Side-chain replacements in a minibinder against a DUF86 domain-containing protein

The target was a DUF86 domain-containing protein from Fusobacteriaceae.

Target sequence: MSPNIANDLLYILSILESIGKLSEYTKGYSDAEEFFEVVNQMPFNASLSLLVNIGEASGKMSKELREKHVNIPWKTMKNFRNRVAYDYVNLNIFIISDVIKDKLPSILENLEDIVSVELNNKKFILEEYQDAYRQQVL

Starting binder sequence: MRRRSFGRGNNPRLLAINLAVLRELRAELASPDEDGDPYMREWLREMAENDVRRMEEYYGPEVRELIRRA

Predicted complex (target, then binder):
Amino acid sequence: MSPNIANDLLYILSILESIGKLSEYTKGYSDAEEFFEVVNQMPFNASLSLLVNIGEASGKMSKELREKHVNIPWKTMKNFRNRVAYDYVNLNIFIISDVIKDKLPSILENLEDIVSVELNNKKFILEEYQDAYRQQVL
Amino acid sequence: MRRRSFGRGNNPRLLAINLAVLRELRAELASPDEDGDPYMREWLREMAENDVRRMEEYYGPEVRELIRRA
Repeated sequence: MSPNIANDLLYILSILESIGKLSEYTKGYSDAEEFFEVVNQMPFNASLSLLVNIGEASGKMSKELREKHVNIPWKTMKNFRNRVAYDYVNLNIFIISDVIKDKLPSILENLEDIVSVELNNKKFILEEYQDAYRQQVL
Repeated sequence: MRRRSFGRGNNPRLLAINLAVLRELRAELASPDEDGDPYMREWLREMAENDVRRMEEYYGPEVRELIRRA
């Protein structure tokens, strides 16, 4: 079920959008318990859905891209999605906060580097990047 | 403006959830790595360590025996 590399840009942008939303939702809360209680748990529940999306998009990444960019833990991101969806039904709020604050920022930076590299080598199409970026801002 | 914060929790349901998750993490780490994913196992180890640290921060040192037994 591995898509071709032309779809990989869309999957990476989806991951970047999800990480950005997670960062925004957790901004201003240093206390995971405080974050959990905000707005009737709506940001926390949205965070779980975003983490699932990150893992799903990681699993759809082409083999070519994954083998070229081994500094991203593609398998681990996919496997973590299974733990959010199945093994941790009442997932610990502190684990969610730790992943968002301690693991995702470096993954974001590395994904942005991949986009730059693959745009420069013409594997990603600039117009698709610009269209997708504009759509996310909207 | 800060929300009122508890330096120490007394939410027994949330504590029980934390201990159950810690127990599951420790059980998985004690088992063979079936997926051959050493990066995931390092994530799980770090998560268990952070879970312990934060439980002591939120619930106080009296939770240490519960953590040890988890």

All structures and binding effects described here were computed, not measured.

1. The first variant combined R3V, in a binder loop, with Y58F, in its second helix. Neither old residue had assignable contacts, because the starting design could not be placed reliably on the target. Predicted binding was essentially unchanged. Placement stayed uncertain, and the starting sequence remained the working design.

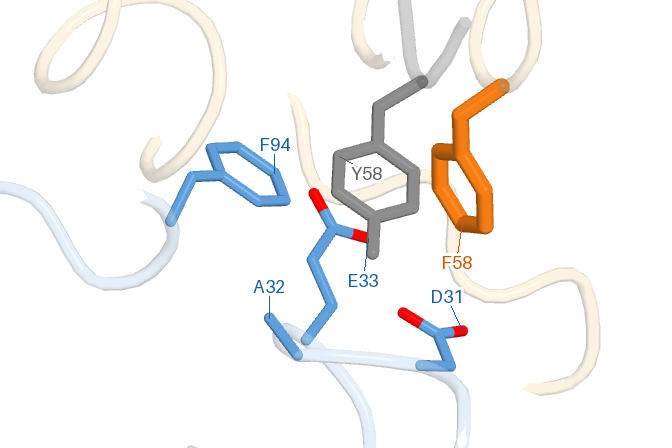
Y58F is shown with target D31, A32, E33 and F94, with the old side chain gray, the new one orange and target residues blue. Dashes in these pictures mark polar contacts in a single prediction; the text follows the consensus of the predictions, so the two can differ.

2. L44A shortened a leucine of the second helix whose partners were unknown. Computed binding went down, and the leucine stayed. Alanine offers less nonpolar surface, but without a dependable pose, lost packing was only a possibility.

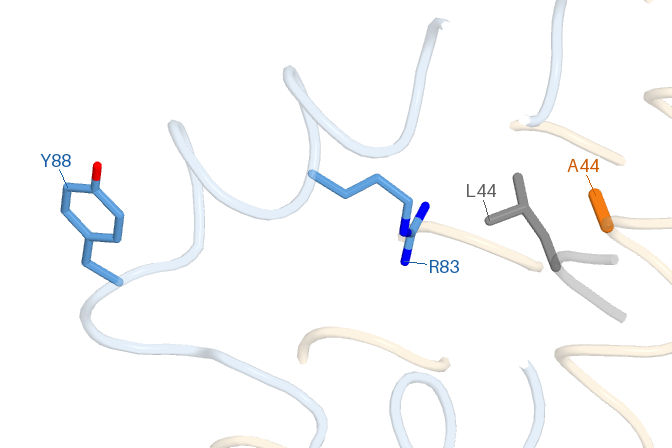
L44A is shown with target R83 and Y88.

3. W43N and R54Y replaced a tryptophan and an arginine in the second helix, both without established contacts. This variant was a poorer predicted binder and was dropped. Its pose was also uncertain, and the two effects could not be separated.

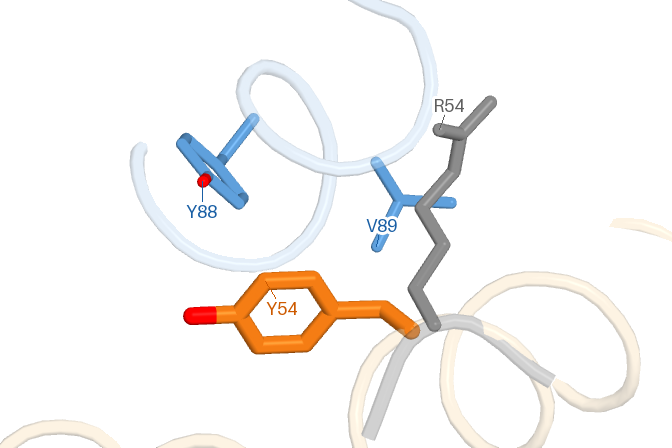
R54Y appears with target Y88 and V89, with the old binder laid onto the new pose.

4. N18Y added a ring to the first helix, while Y39H and W43I reduced bulk in the second, all at positions with undefined partners. Together they were predicted to diminish binding, so none was kept. No trustworthy contacts emerged to explain why.

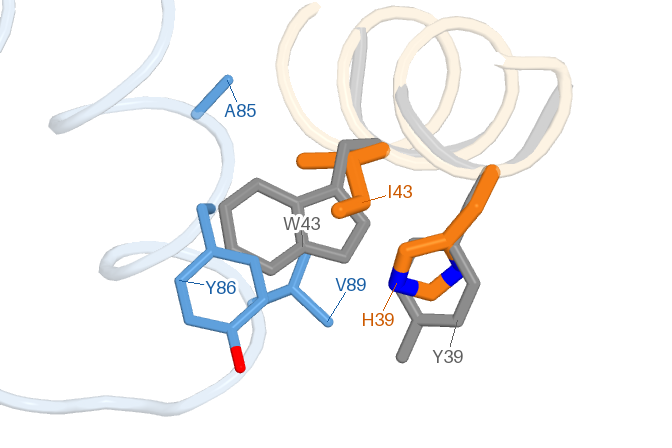
W43I and Y39H appear with target A85, Y86 and V89, with the old binder superimposed on the new pose.

5. E28S, D37R and D51E respectively neutralized, reversed the charge of and lengthened acidic binder side chains whose contacts were unresolved. Predicted binding was reduced, and the variant was discarded. The altered charge may have mattered, but its position on the target remained unclear.

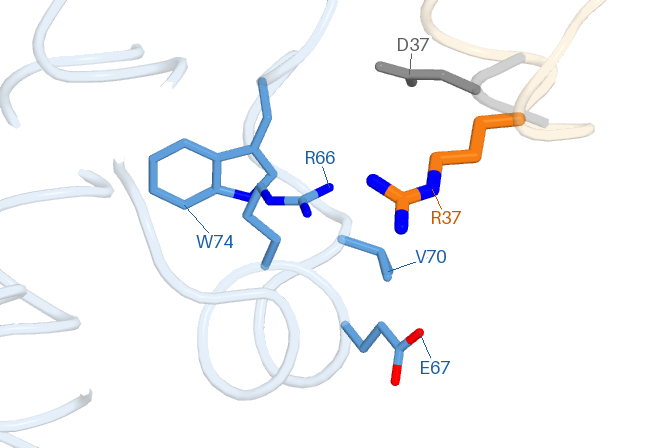
D37R appears with target R66, E67, V70 and W74, with the old binder laid onto the new pose.

6. R3K exchanged a loop arginine with no known partner for another positive residue. Computed binding held about level, so the working design stood. The lysine made no consistent contact with the target, suggesting that this position mattered little.

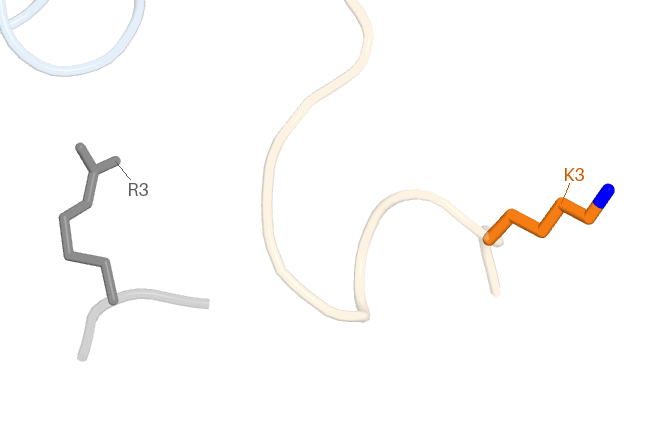
R3K is shown with the old binder laid onto the new pose and no target residue near enough to draw.

7. R3M and W43L put aliphatic side chains at two binder positions still lacking defined contacts. The pair was predicted to destabilize the complex and was set aside. No reliable pose resulted, although the earlier tolerance at position 3 made tryptophan loss the likelier cause.

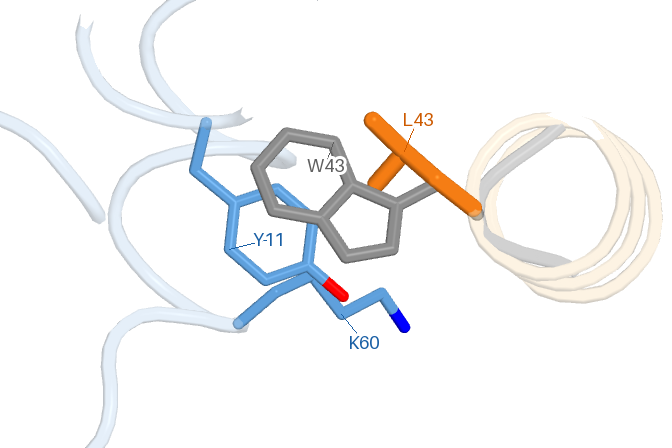
W43L appears with target Y11 and K60, with the old binder superimposed on the new pose.

8. R3D and E28R reversed two binder charges, and R54P put proline in the second helix. None of the old residues had assigned partners. Computed binding went down, and nothing was carried forward. Proline might have disrupted the helix, but the uncertain pose and accompanying replacements left this open.

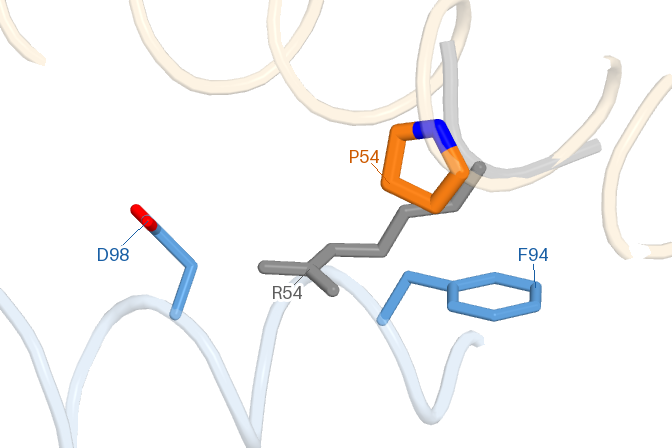
R54P is shown with target F94 and D98.

9. R54V changed only that helical arginine, whose contacts remained unknown. Predicted binding was reduced, so arginine was retained. The variant had no dependable pose, but losses with tyrosine, proline and now valine alone suggested that a long, positive side chain was useful here.

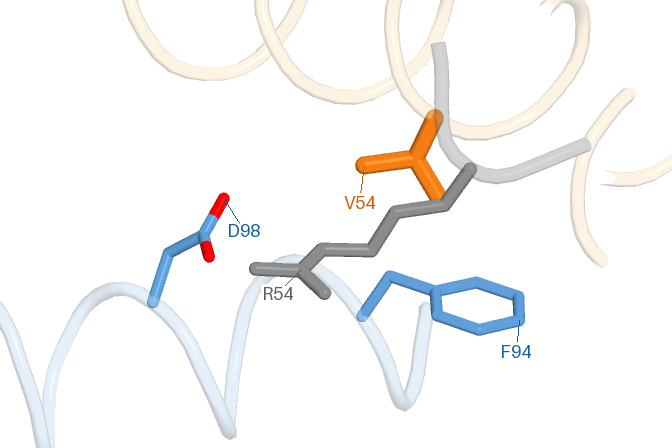
R54V is shown with target F94 and D98.

10. M47F replaced a methionine of undetermined contacts in the second helix. It was predicted to boost binding, and this variant became the working design. The binder now had a credible pose, with F47 resting against target I95 and V99. A rigid ring probably covered this nonpolar helical surface better than flexible methionine.

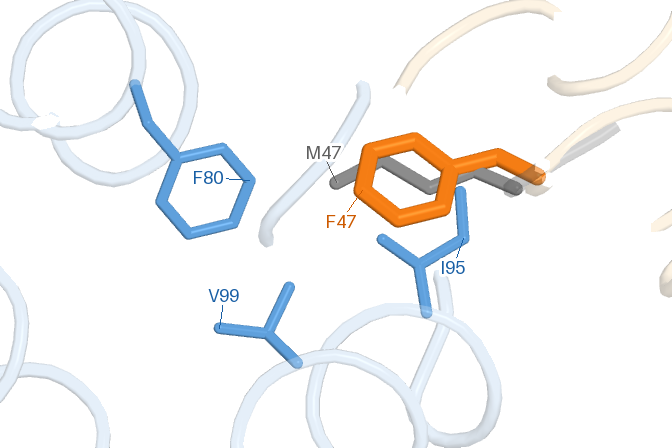
M47F is shown with target F80, I95 and V99.

11. L25Y enlarged a leucine of the first helix that only grazed target I95. The result was a poorer predicted binder and was not adopted. Tyrosine packed more fully against I95, so the contacts did not explain the loss.

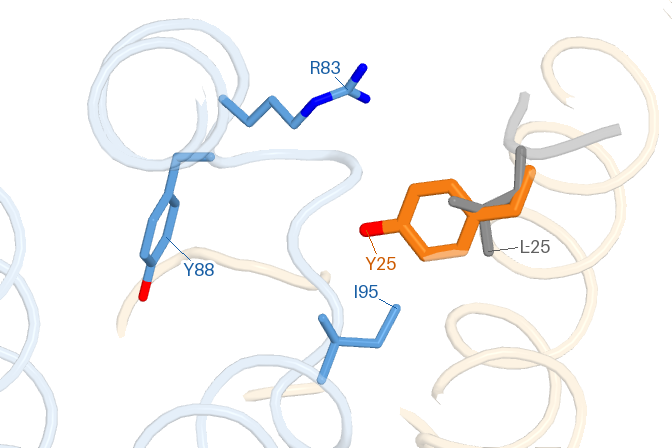
L25Y is shown with target R83, Y88 and I95.

12. R3T accompanied N18T. Binder R3 had no persistent partner, whereas N18 in the first helix lay against target F94. The replacements were predicted to diminish binding and were dropped. T3 remained unengaged, T18 merely brushed target N92, and binder L14 and W43 lost their packing against target F94 and V99, respectively. The short, branched threonine at position 18 was the more plausible cause.

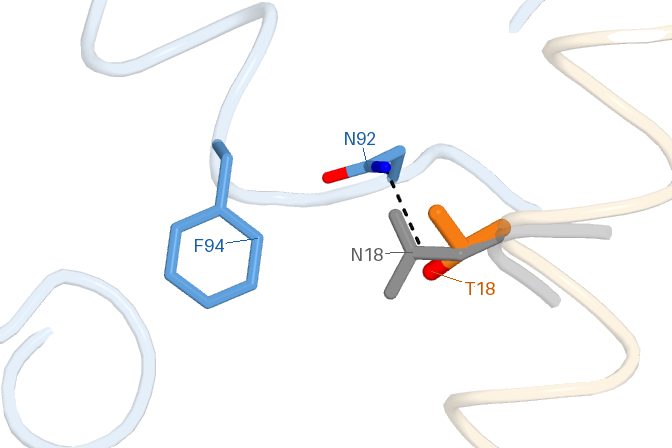
N18T is shown with target N92 and F94.

13. R8S and G36T altered binder loops, where R8 formed salt bridges with target D31 and E34, and G36 lightly touched target K75. Computed binding went down sharply, leaving the working design as it was. The variant could no longer be placed reliably. Losing a positive charge beside that acidic patch was a reasonable explanation, though threonine might also have strained the other loop.

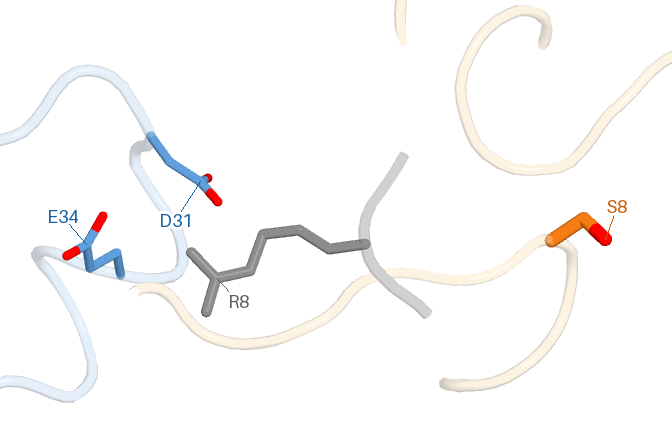
R8S appears with target D31 and E34, with the variant laid onto the earlier design's pose.

14. V21T, G36K and Y39S came together. Binder V21 in the first helix packed against target N92, G36 skimmed target K75, and Y39 in the second helix leaned on target P73 and T76. Predicted binding was improved, and all three entered the working design. T21 hydrogen-bonded to N92 and packed against target Y88, N92 and I95. K36 made a backbone hydrogen bond with K75, and S39 hydrogen-bonded to T76. Small hydroxyl side chains plausibly suited these polar partners, but no replacement could be credited individually.

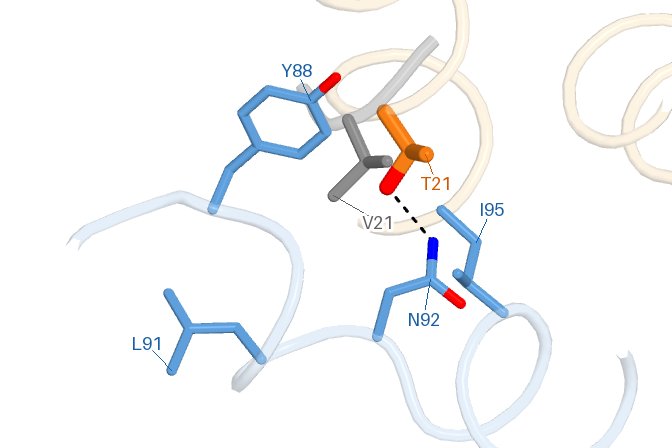
V21T is shown with target Y88, L91, N92 and I95.

15. D35S was paired with W43L. Binder loop residue D35 made a backbone hydrogen bond with target K75, while W43 nestled among target T76, F80, V99 and K103. The variant was predicted to destabilize the complex and was rejected. S35 scarcely reached K75, and L43 kept only K103. Binder S39, M40 and F47 also lost interactions with target T76, R83 and D98, respectively. Leucine was probably too small to fill the tryptophan's space, although D35S may have contributed.

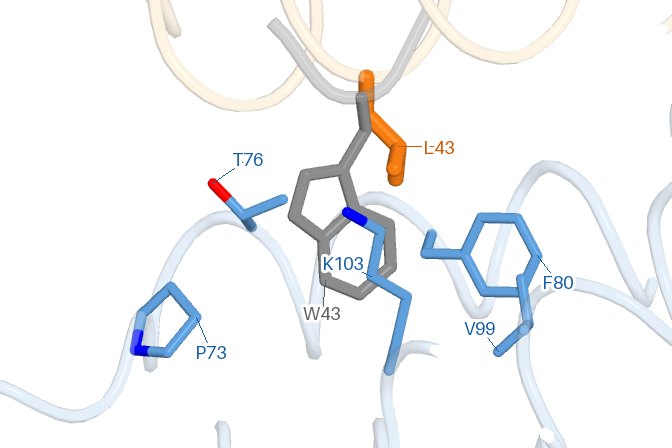
W43L is shown with target P73, T76, F80, V99 and K103.

16. L14T and L25Y replaced leucines of the first helix that now lay against target E33 and Y88, respectively. Computed binding went up, and both were carried forward. T14 packed against target F94, Y25 against target I95, and binder N18 gained a hydrogen bond to target N92. Meanwhile, binder T21 lost its packing against N92, and E24 and E28 lost interactions with target Y88. Since L25Y alone had lowered predicted binding earlier, the gain may have depended on T14 or on the intervening replacements.

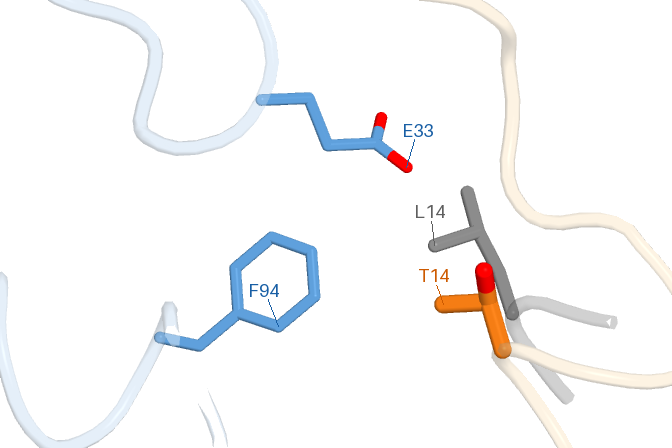
L14T is shown with target E33 and F94.

17. R8E, Y25L and S39R were combined. Binder R8 by now only grazed target E33, Y25 rested on target I95, and S39 hydrogen-bonded to target T76. This was a far poorer predicted binder and was discarded. E8 found no lasting partner, L25 still met I95, and R39 traded the T76 bond for packing against target P73 and hydrogen bonds to the backbone of target V70 and N71. Binder T21 regained packing against target N92, but binder I17 and N18 lost their interactions there, and K36 lost its backbone bond with target K75. Repulsion of E8 by the acidic patch, or displacement by the long R39, could have been responsible.

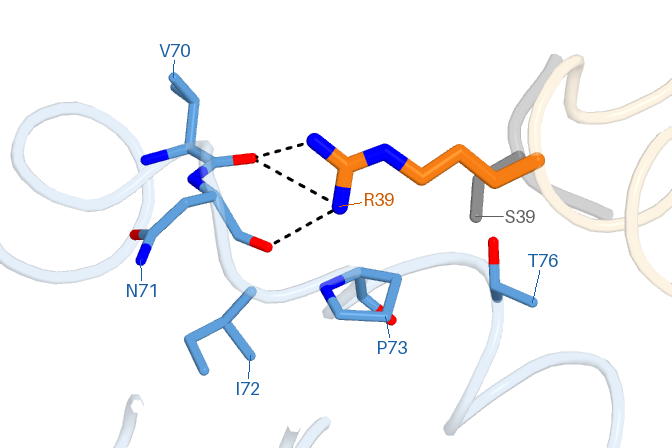
S39R is shown with target V70, N71, I72, P73 and T76.

18. E24S and D51L removed two negative charges from the binder. E24 in the first helix sat near the similarly charged target D87, while D51 in the second had no regular partner. The pair was predicted to stabilize the complex and joined the working design. S24 made no sustained contact, L51 settled against target I95, and binder T21 again packed against target N92. Relief of repulsion and added nonpolar contact were both plausible, and their shares could not be separated.

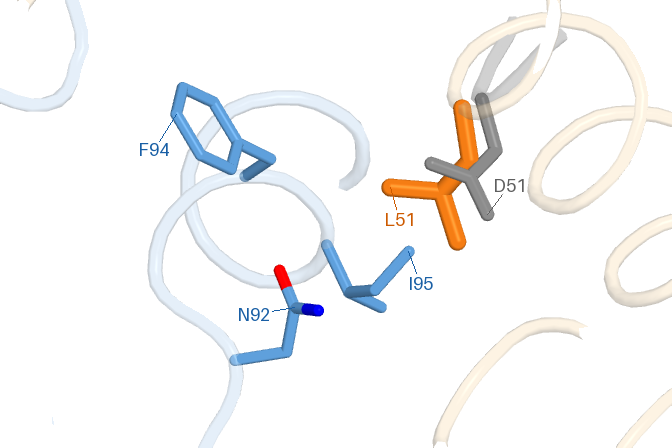
D51L is shown with target N92, F94 and I95.

Variant 18 was the best overall and a far better predicted binder than the start, with a confidently modelled interface. It carried L14T, V21T, E24S, L25Y, G36K, Y39S, M47F and D51L.

Final binder sequence: MRRRSFGRGNNPRTLAINLATLRSYRAELASPDEDKDPSMREWLREFAENLVRRMEEYYGPEVRELIRRA

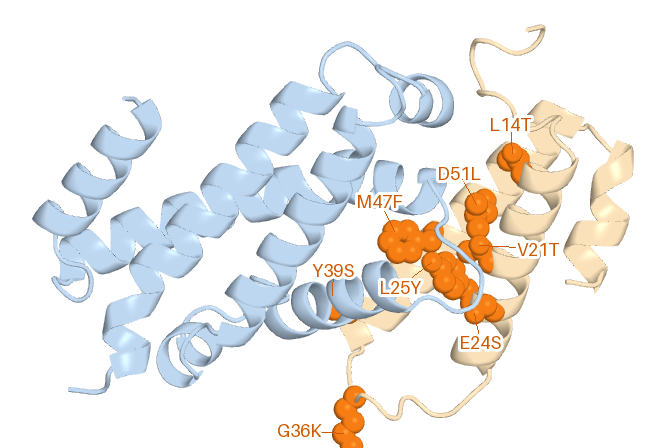
The whole final complex is shown with the target pale blue, the binder pale orange and side chains that differ from the start as orange spheres.

The predictions favored large nonpolar side chains against the target's helical face. Binder F47 covered target I95, D98 and V99, and supplied the only gain traced to a single replacement. Binder W43 spanned target T76, F80, V99 and K103. Around them, binder Y25 and L51 met target I95, while M40 and L44 lay against target R83.

Around this center, the favored design matched polar groups. Binder N18 and T21 hydrogen-bonded to target N92, binder D37 and the small S39 to target T76, and loop positions 35 and 36 made backbone bonds with target K75. Binder R54, E28 and E46 formed salt bridges with target D98, R83 and K103, respectively, and binder R8 lay against target E33. Most of these roles were inferred from modelled contacts or combined replacements.

The predictions disfavored shrinking binder L44 or replacing R54. With less certainty, they also argued against losing W43, N18 or R8, placing arginine at binder position 39, and leaving an acidic side chain beside target D87.